# Shaping a nanobody against Bermanella ThiS

A patch of small aliphatic side chains on β-strands, bordered by polar loops, asks a binder to cover nonpolar surface while leaving nearby hydrogen-bonding groups satisfied. This was the problem posed by the thiamine biosynthesis protein ThiS from Bermanella. Every structure and outcome described here was computed, and none was measured.

Target sequence: MTASSDQKIKIKIRVNGEEFATEQPALLIGILQEHVQKLDIDLEHCVIAVNQCLVHRHQYDEFELKDNDEVDILTAVVGG

Starting nanobody: EVQLVESGGGLVQAGGFLRLSCELRGSISSLDNMAWFRQAPGKEREFVAGMLGVNIYAEFVKGRFTISRDNAKSTVYLQMSSLKPEDTAIYFCARPRLSGGFTLNGRDAYWGRGTQVTVSS

This is the structural model for those sequences.
Amino acid sequence: MTASSDQKIKIKIRVNGEEFATEQPALLIGILQEHVQKLDIDLEHCVIAVNQCLVHRHQYDEFELKDNDEVDILTAVVGG
Amino acid sequence: EVQLVESGGGLVQAGGFLRLSCELRGSISSLDNMAWFRQAPGKEREFVAGMLGVNIYAEFVKGRFTISRDNAKSTVYLQMSSLKPEDTAIYFCARPRLSGGFTLNGRDAYWGRGTQVTVSS
């Protein structure tokens, strides 16, 4: 790791199956806040996974997303 | 009414494997939104794995457990391998109530009675 980086690294992630372009460092909390606002959902009642691995709420602001990460925002029971 | 019946727990040596079963009985026919939790003595109940649209796992699982289902038997499974003593716990099957949604804190869910898994070194 270099001591500095003047470049912004562009990455693509998926959020609920939809591609989303962003730049590193891409913190999970920022991605969630953007999508929660658009979808009008309550983050306290969401289950969040990255690459099928649960991420707990206390980790959101430290979790850095990488290129090709799959983010699933799961809010409620769908179907019967 | 909804009933969840777990089975398959037991005593195994470290590095061993077990398959837990959770049969869904009652008025709900869908295995969507089913999960496994565990609780070790003196600890809070914690999420292990869930079928929540996609299969989701707790970080500590690290590829060792696999959730799956058999719709014809109305049964959800937890296949556990590479078991460690720290996996010792009562394992519970859970389903959120339809009116309340699902949360990983365990509120407003139907719960089974649990099955004991004990991993010895």

Numbering runs sequentially along each chain, without an antibody scheme, and all mutations belong to the binder.

In the starting model, CDR2 residue Tyr57 formed backbone-to-backbone hydrogen bonds with target Gln52 and Leu54, and the binder's Asn55 backbone also bonded to that glutamine. Binder Ile56 covered target Ala49, Gln52, Leu54 and Leu74, while binder Glu59 lay against target Cys53. Framework Phe47 and CDR3 Leu104 both met target Leu54, and the latter also reached target Val47.

## Trial 1

Leu52→Glu, Ile56→Ser and Pro96→Leu gave much lower predicted affinity than the start. No reliable binding geometry emerged. Serine probably gave up Ile56's broad packing, while glutamate put a charge near the nonpolar target residues Val47 and Leu74.

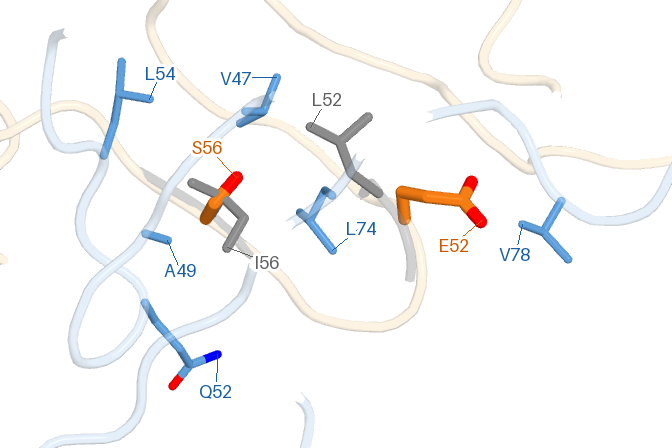
Ile56→Ser and Leu52→Glu overlaid on the earlier pose, with old side chains gray, new ones orange, and target residues including Val47, Leu54 and Leu74 blue. Here and below, any dashes link polar atoms that lie close in one sampled model; only those that persist from model to model count as bonds in the text.

## Trial 2

With Val54→Tyr and Pro96→Ile, predicted affinity was far lower. Val54 had grazed target Asp72 and Leu74, and Pro96 had no lasting contact. The variant could not be placed reliably, leaving either a poorly fitting phenol or a reshaped CDR3 as a possible cause.

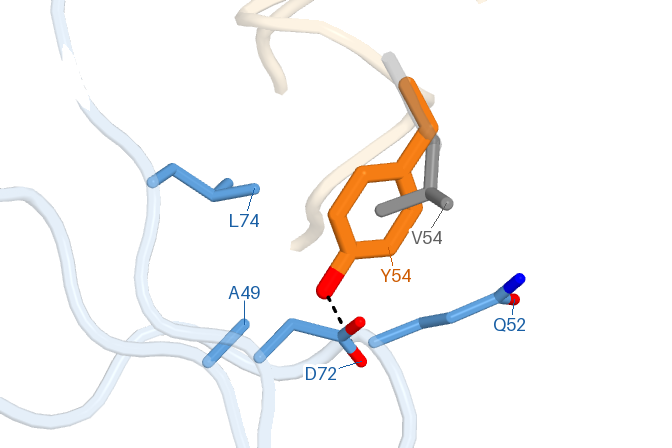
Val54→Tyr beside target Ala49, Asp72 and Leu74.

## Trial 3

Asn33→Phe and Phe102→Trp lowered predicted affinity. Asn33 had no regular partner, while Phe102 had skimmed target His45, Val47, Thr75 and Val77. The larger rings may have fitted badly, but their placement was uncertain.

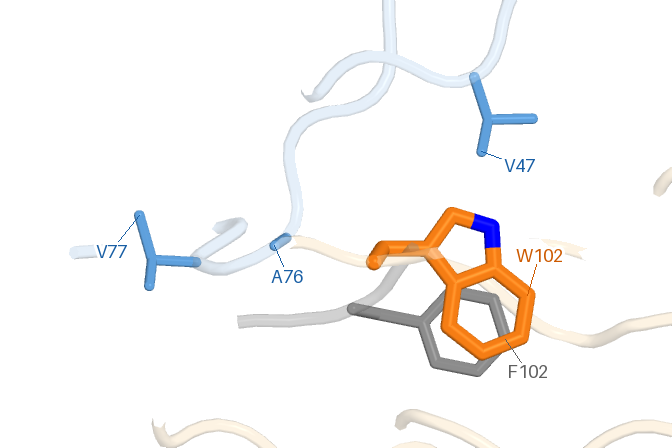
Phe102→Trp near target Val47, Ala76 and Val77.

## Trial 4

Val54→Ile and Ile56→Val raised predicted affinity, and this variant became the working design. Ile54 settled against target Asp72 and Leu74, which valine had only brushed. Val56 kept target Ala49 and Leu54 but released Gln52 and Leu74, and binder Phe102 gained target Ala76. Moving nonpolar bulk from position 56 to 54 apparently suited the strand surface.

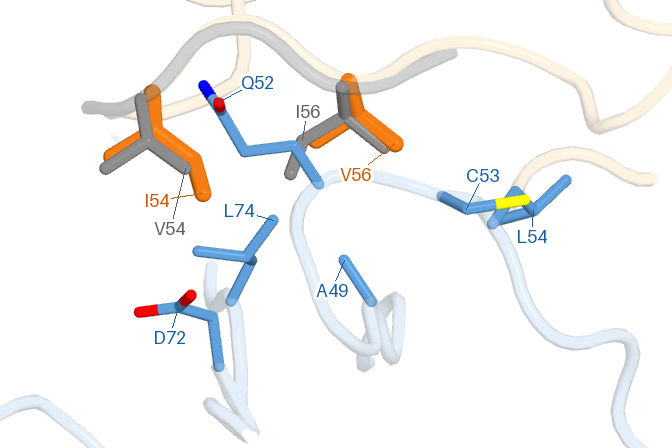
Ile56→Val and Val54→Ile with target Ala49, Leu54, Asp72 and Leu74.

## Trial 5

Ile54→Phe with Gly100→Leu left predicted affinity lower than the working design's. Phe54 added target Ala49, Leu100 reached target Val47, and other binder residues gained contacts with target His45 and Leu74. However, binder Asn55 lost its hydrogen bond, and Phe102 left target Val47 and Ala76. Leucine may have displaced that CDR3 ring.

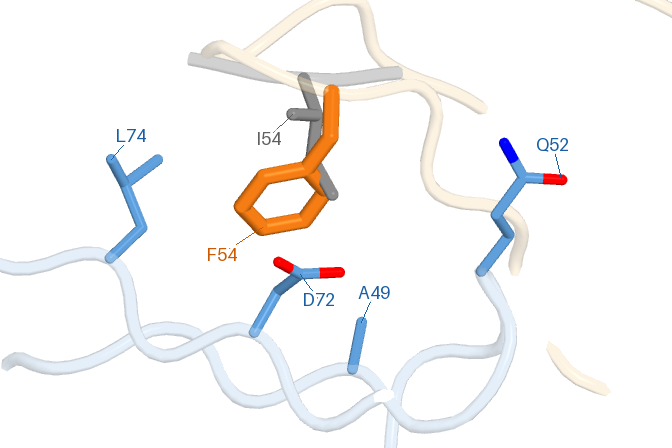
Ile54→Phe among target Ala49, Asp72 and Leu74.

## Trial 6

After Leu52→Phe, Val56→Leu and Glu59→Asp, predicted affinity was much lower. The complex was poorly defined. Larger side chains may have crowded target Val47, Ala49 and Leu74, or the shorter aspartate may have fallen short of target Cys53.

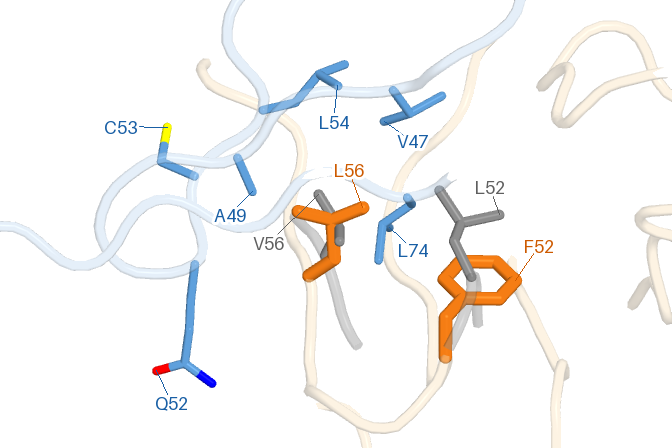
Val56→Leu and Leu52→Phe beside target Val47, Ala49, Leu54 and Leu74.

## Trial 7

Ala58→Gln, Leu98→Pro and Gly101→Ser lowered predicted affinity sharply. Leu98 had rested on target Ala76, while the other two made only glancing contacts. Adding proline and removing glycine could have distorted CDR3, though no dependable structure was available to show it.

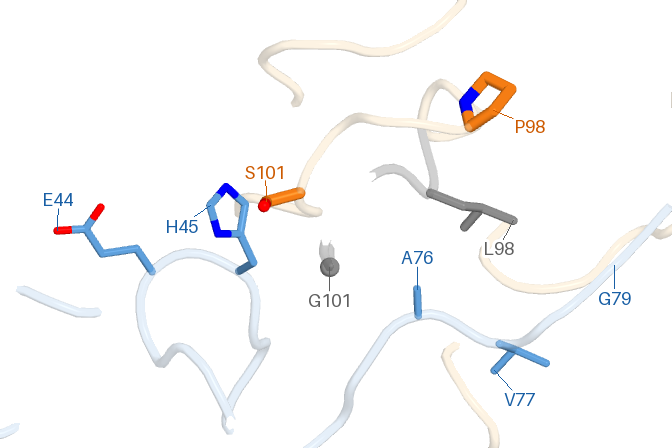
Leu98→Pro and Gly101→Ser overlaid on the earlier pose, near target His45 and Ala76.

## Trial 8

The pair Glu59→Val and Thr103→Arg gave lower predicted affinity. Glu59 had leaned on target Cys53, and Thr103 had grazed target His45. With the new arrangement uncertain, the contacts did not explain the drop.

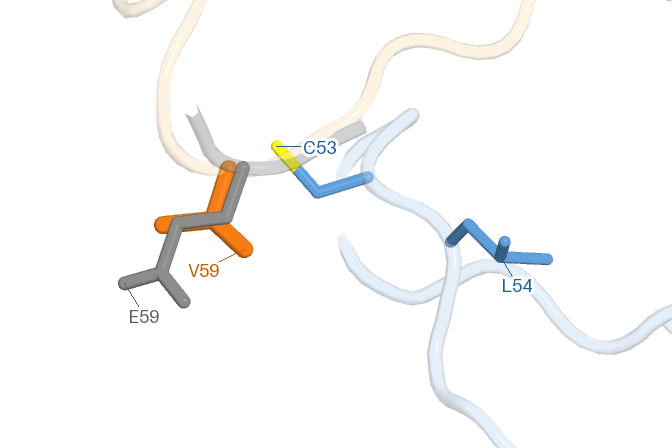
Glu59→Val next to target Cys53 and Leu54.

## Trial 9

Asn33→Met, Ile54→Phe and Ala58→Glu gave higher predicted affinity and were carried forward. The binder shifted, with Met33 meeting target Leu74 and Phe54 spanning target Ala49, Asp72, Ile73 and Leu74. Whereas Ala58 had scarcely reached target Cys53, Glu58 lay against target His56 and hydrogen-bonded to it, a natural pairing of carboxylate and imidazole.

These gains seemingly outweighed losing binder Asn55's hydrogen bond and Phe102's contact with target Ala76. Since Phe54 also appeared in trial 5, its value probably depended on the accompanying mutations.

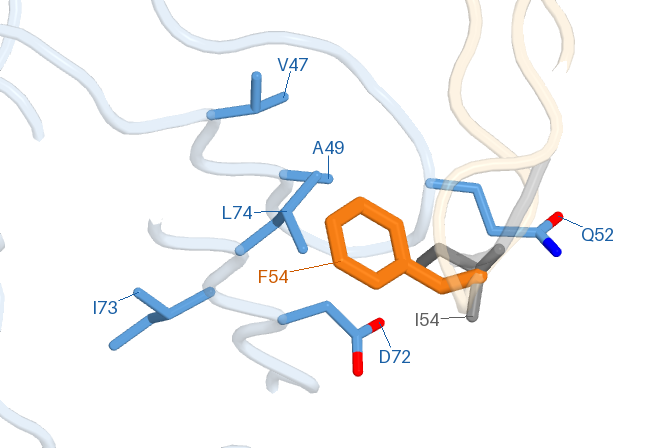
Ile54→Phe with target Ala49, Asp72, Ile73 and Leu74.

## Trial 10

Asn55→Gln, Tyr57→Val and Leu98→Ser made predicted affinity far lower than the new working design's. Asn55 and Leu98 had been peripheral, but Tyr57 had paired with the target backbone. Valine can make the same bonds, so the loss of a well-defined complex hinted that the side chain might help position that segment.

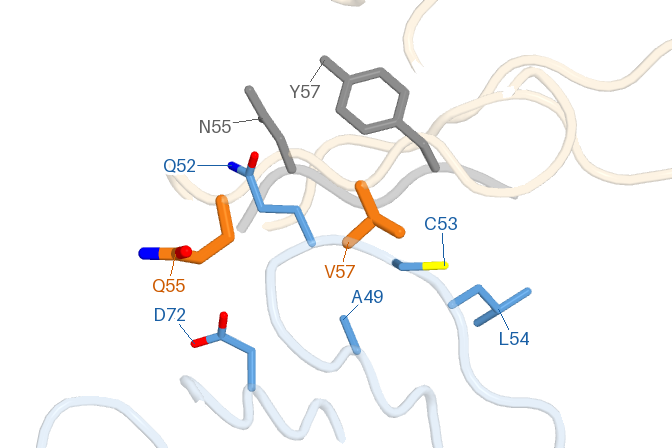
Tyr57→Val and Asn55→Gln overlaid on the earlier pose, beside target Gln52, Cys53 and Leu54.

## Trial 11

For Phe54→Gly, Tyr57→Gly and Leu98→Ala, predicted affinity was much lower. The binder found no convincing position. The glycines removed the ring covering target Ala49 and Leu74 and probably loosened the CDR2 backbone.

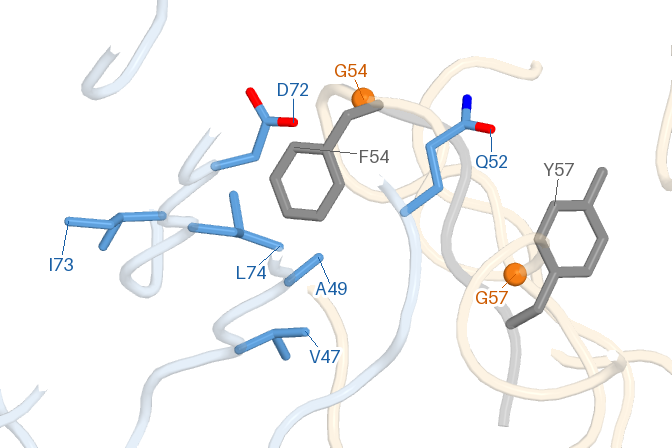
Phe54→Gly and Tyr57→Gly overlaid on the earlier pose, with target Ala49, Gln52 and Leu74.

## Trial 12

Tyr57→Thr, Glu59→Ile and Phe102→Pro greatly lowered predicted affinity. They replaced the backbone-pairing residue, a light contact with target Cys53, and the ring on target Val47. Either aromatic loss could have mattered, but the modelled complex was too uncertain to tell.

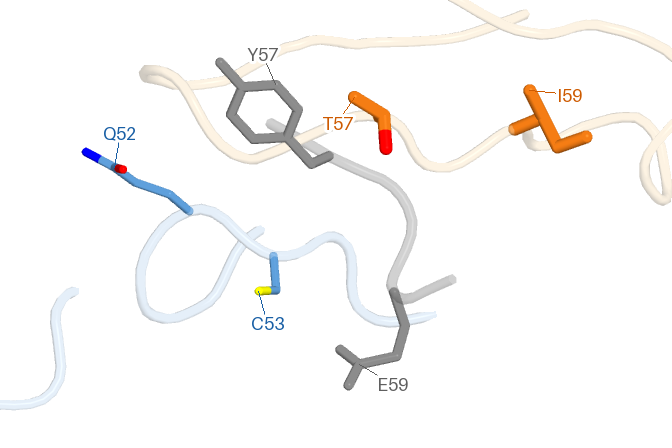
Tyr57→Thr and Glu59→Ile near target Gln52 and Cys53.

## Trial 13

Leu52→Tyr, Phe54→Tyr and Leu98→Tyr resulted in far lower predicted affinity. Leu52 had by now been resting on target Val47 and Leu74, sharing the latter with Phe54. No trustworthy pose emerged, perhaps because this nonpolar patch could not accommodate extra bulk and hydroxyl groups.

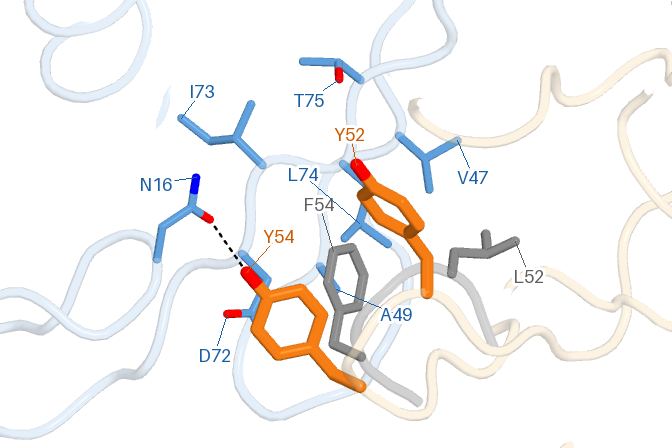
Phe54→Tyr and Leu52→Tyr among target Val47, Ala49, Asp72 and Leu74.

## Trial 14

With Val56→Leu, Gly100→Val and Leu104→Gln, predicted affinity was much lower. In a shifted pose, Leu56 kept valine's partners and Val100 met target His45. Gln104 abandoned target Val47 and Leu54 to brush His56 and Arg57, although binder Thr103 moved onto the vacated pair. Replacing a well-packed leucine with a polar amide was the likeliest cost.

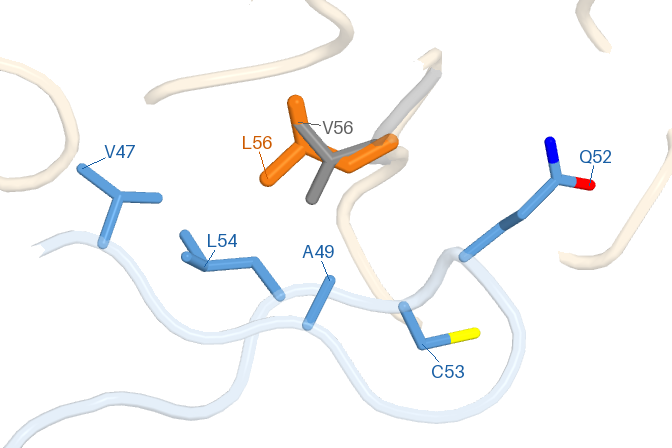
Val56→Leu beside target Ala49 and Leu54.

## Trial 15

Gly101→Arg, Asp108→Gly and Ala109→Leu raised predicted affinity and entered the working design. Gly101 had only skimmed target Ala76, whereas the long arginine lay against target His45. That added surface may have helped. Positions 108 and 109 had no persistent contact before or after, but could have acted through loop shape or charge.

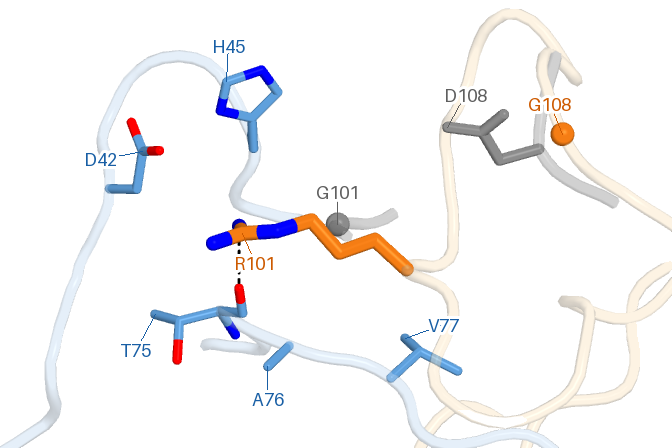
Gly101→Arg and Asp108→Gly with target Asp42, His45 and Ala76.

## Trial 16

Phe54→Ile, Glu58→Gln and Leu98→Pro gave lower predicted affinity. Ile54 lost target Ala49 and Ile73, and Gln58 kept the hydrogen bond to target His56 without the packing. Pro98 merely brushed the target's tail. Binder Asn55 regained its bond, but Leu52 left target Leu74 and Met33 moved from there to target Ala76. Thinner coverage of the strands plausibly explained the decline.

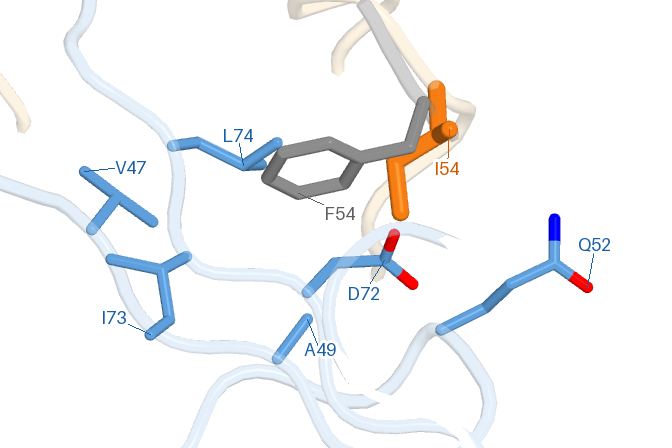
Phe54→Ile near target Ala49, Asp72, Ile73 and Leu74.

## Trial 17

After Leu52→Ile, Arg101→Thr and Phe102→Leu, predicted affinity was far lower. Ile52 retained target Leu74 but lost Val47, and Leu102 held neither of them. Thr101 exchanged target His45 for Ala76, packing there and bonding to its backbone. That bond apparently could not offset the lost nonpolar contact.

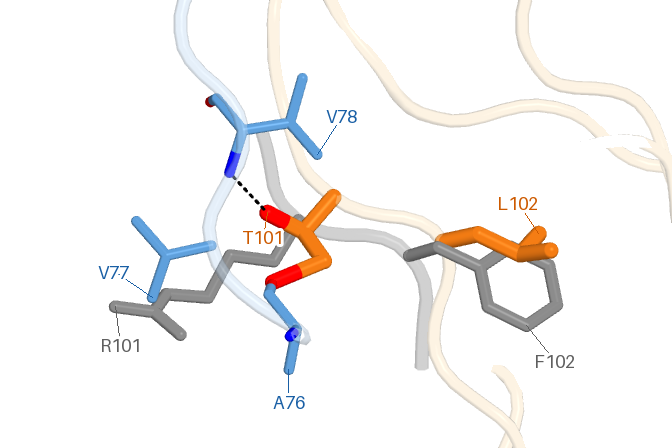
Arg101→Thr and Phe102→Leu near target Ala76, Val77 and Val78, with the old binder overlaid on the new pose.

## The resulting design

The best design came from trial 15, with a confidently modelled interface and much higher predicted affinity than the start. It carried Asn33→Met, Val54→Phe, Ile56→Val, Ala58→Glu, Gly101→Arg, Asp108→Gly and Ala109→Leu.

Final nanobody: EVQLVESGGGLVQAGGFLRLSCELRGSISSLDMMAWFRQAPGKEREFVAGMLGFNVYEEFVKGRFTISRDNAKSTVYLQMSSLKPEDTAIYFCARPRLSGRFTLNGRGLYWGRGTQVTVSS

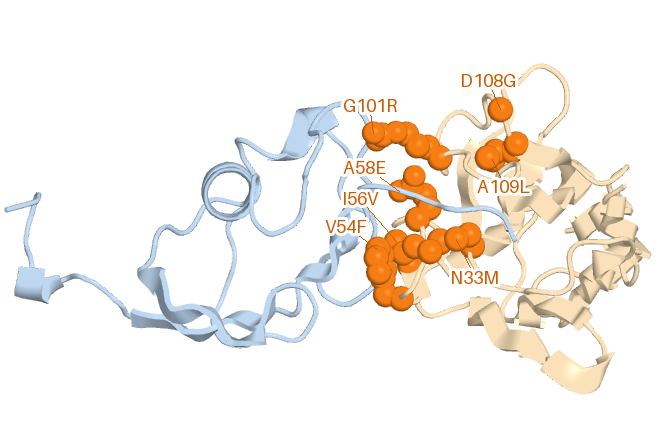
The whole final complex, with the target pale blue, the binder pale orange, and side chains that differ from the start as orange spheres.

## What ThiS asked of a binder

The predictions favored nonpolar cover over target Val47, Ala49, Leu54 and Leu74. The binder supplied it with phenyl rings at 47, 54 and 102, aliphatic side chains at 52, 56 and 104, and methionine at 33. Around this core, they favored Tyr57 pairing with the target backbone, glutamates at 58 and 59 beside target His56 and Cys53, and a long side chain at 101 against target His45.

Mutations always came in groups, so these individual preferences remained inferences. The predictions disfavored variants with tyrosine at 52 or 54, polar replacements at 52, 56 or 104, proline at 98, or any tested substitute for Tyr57, Glu59 or Phe102.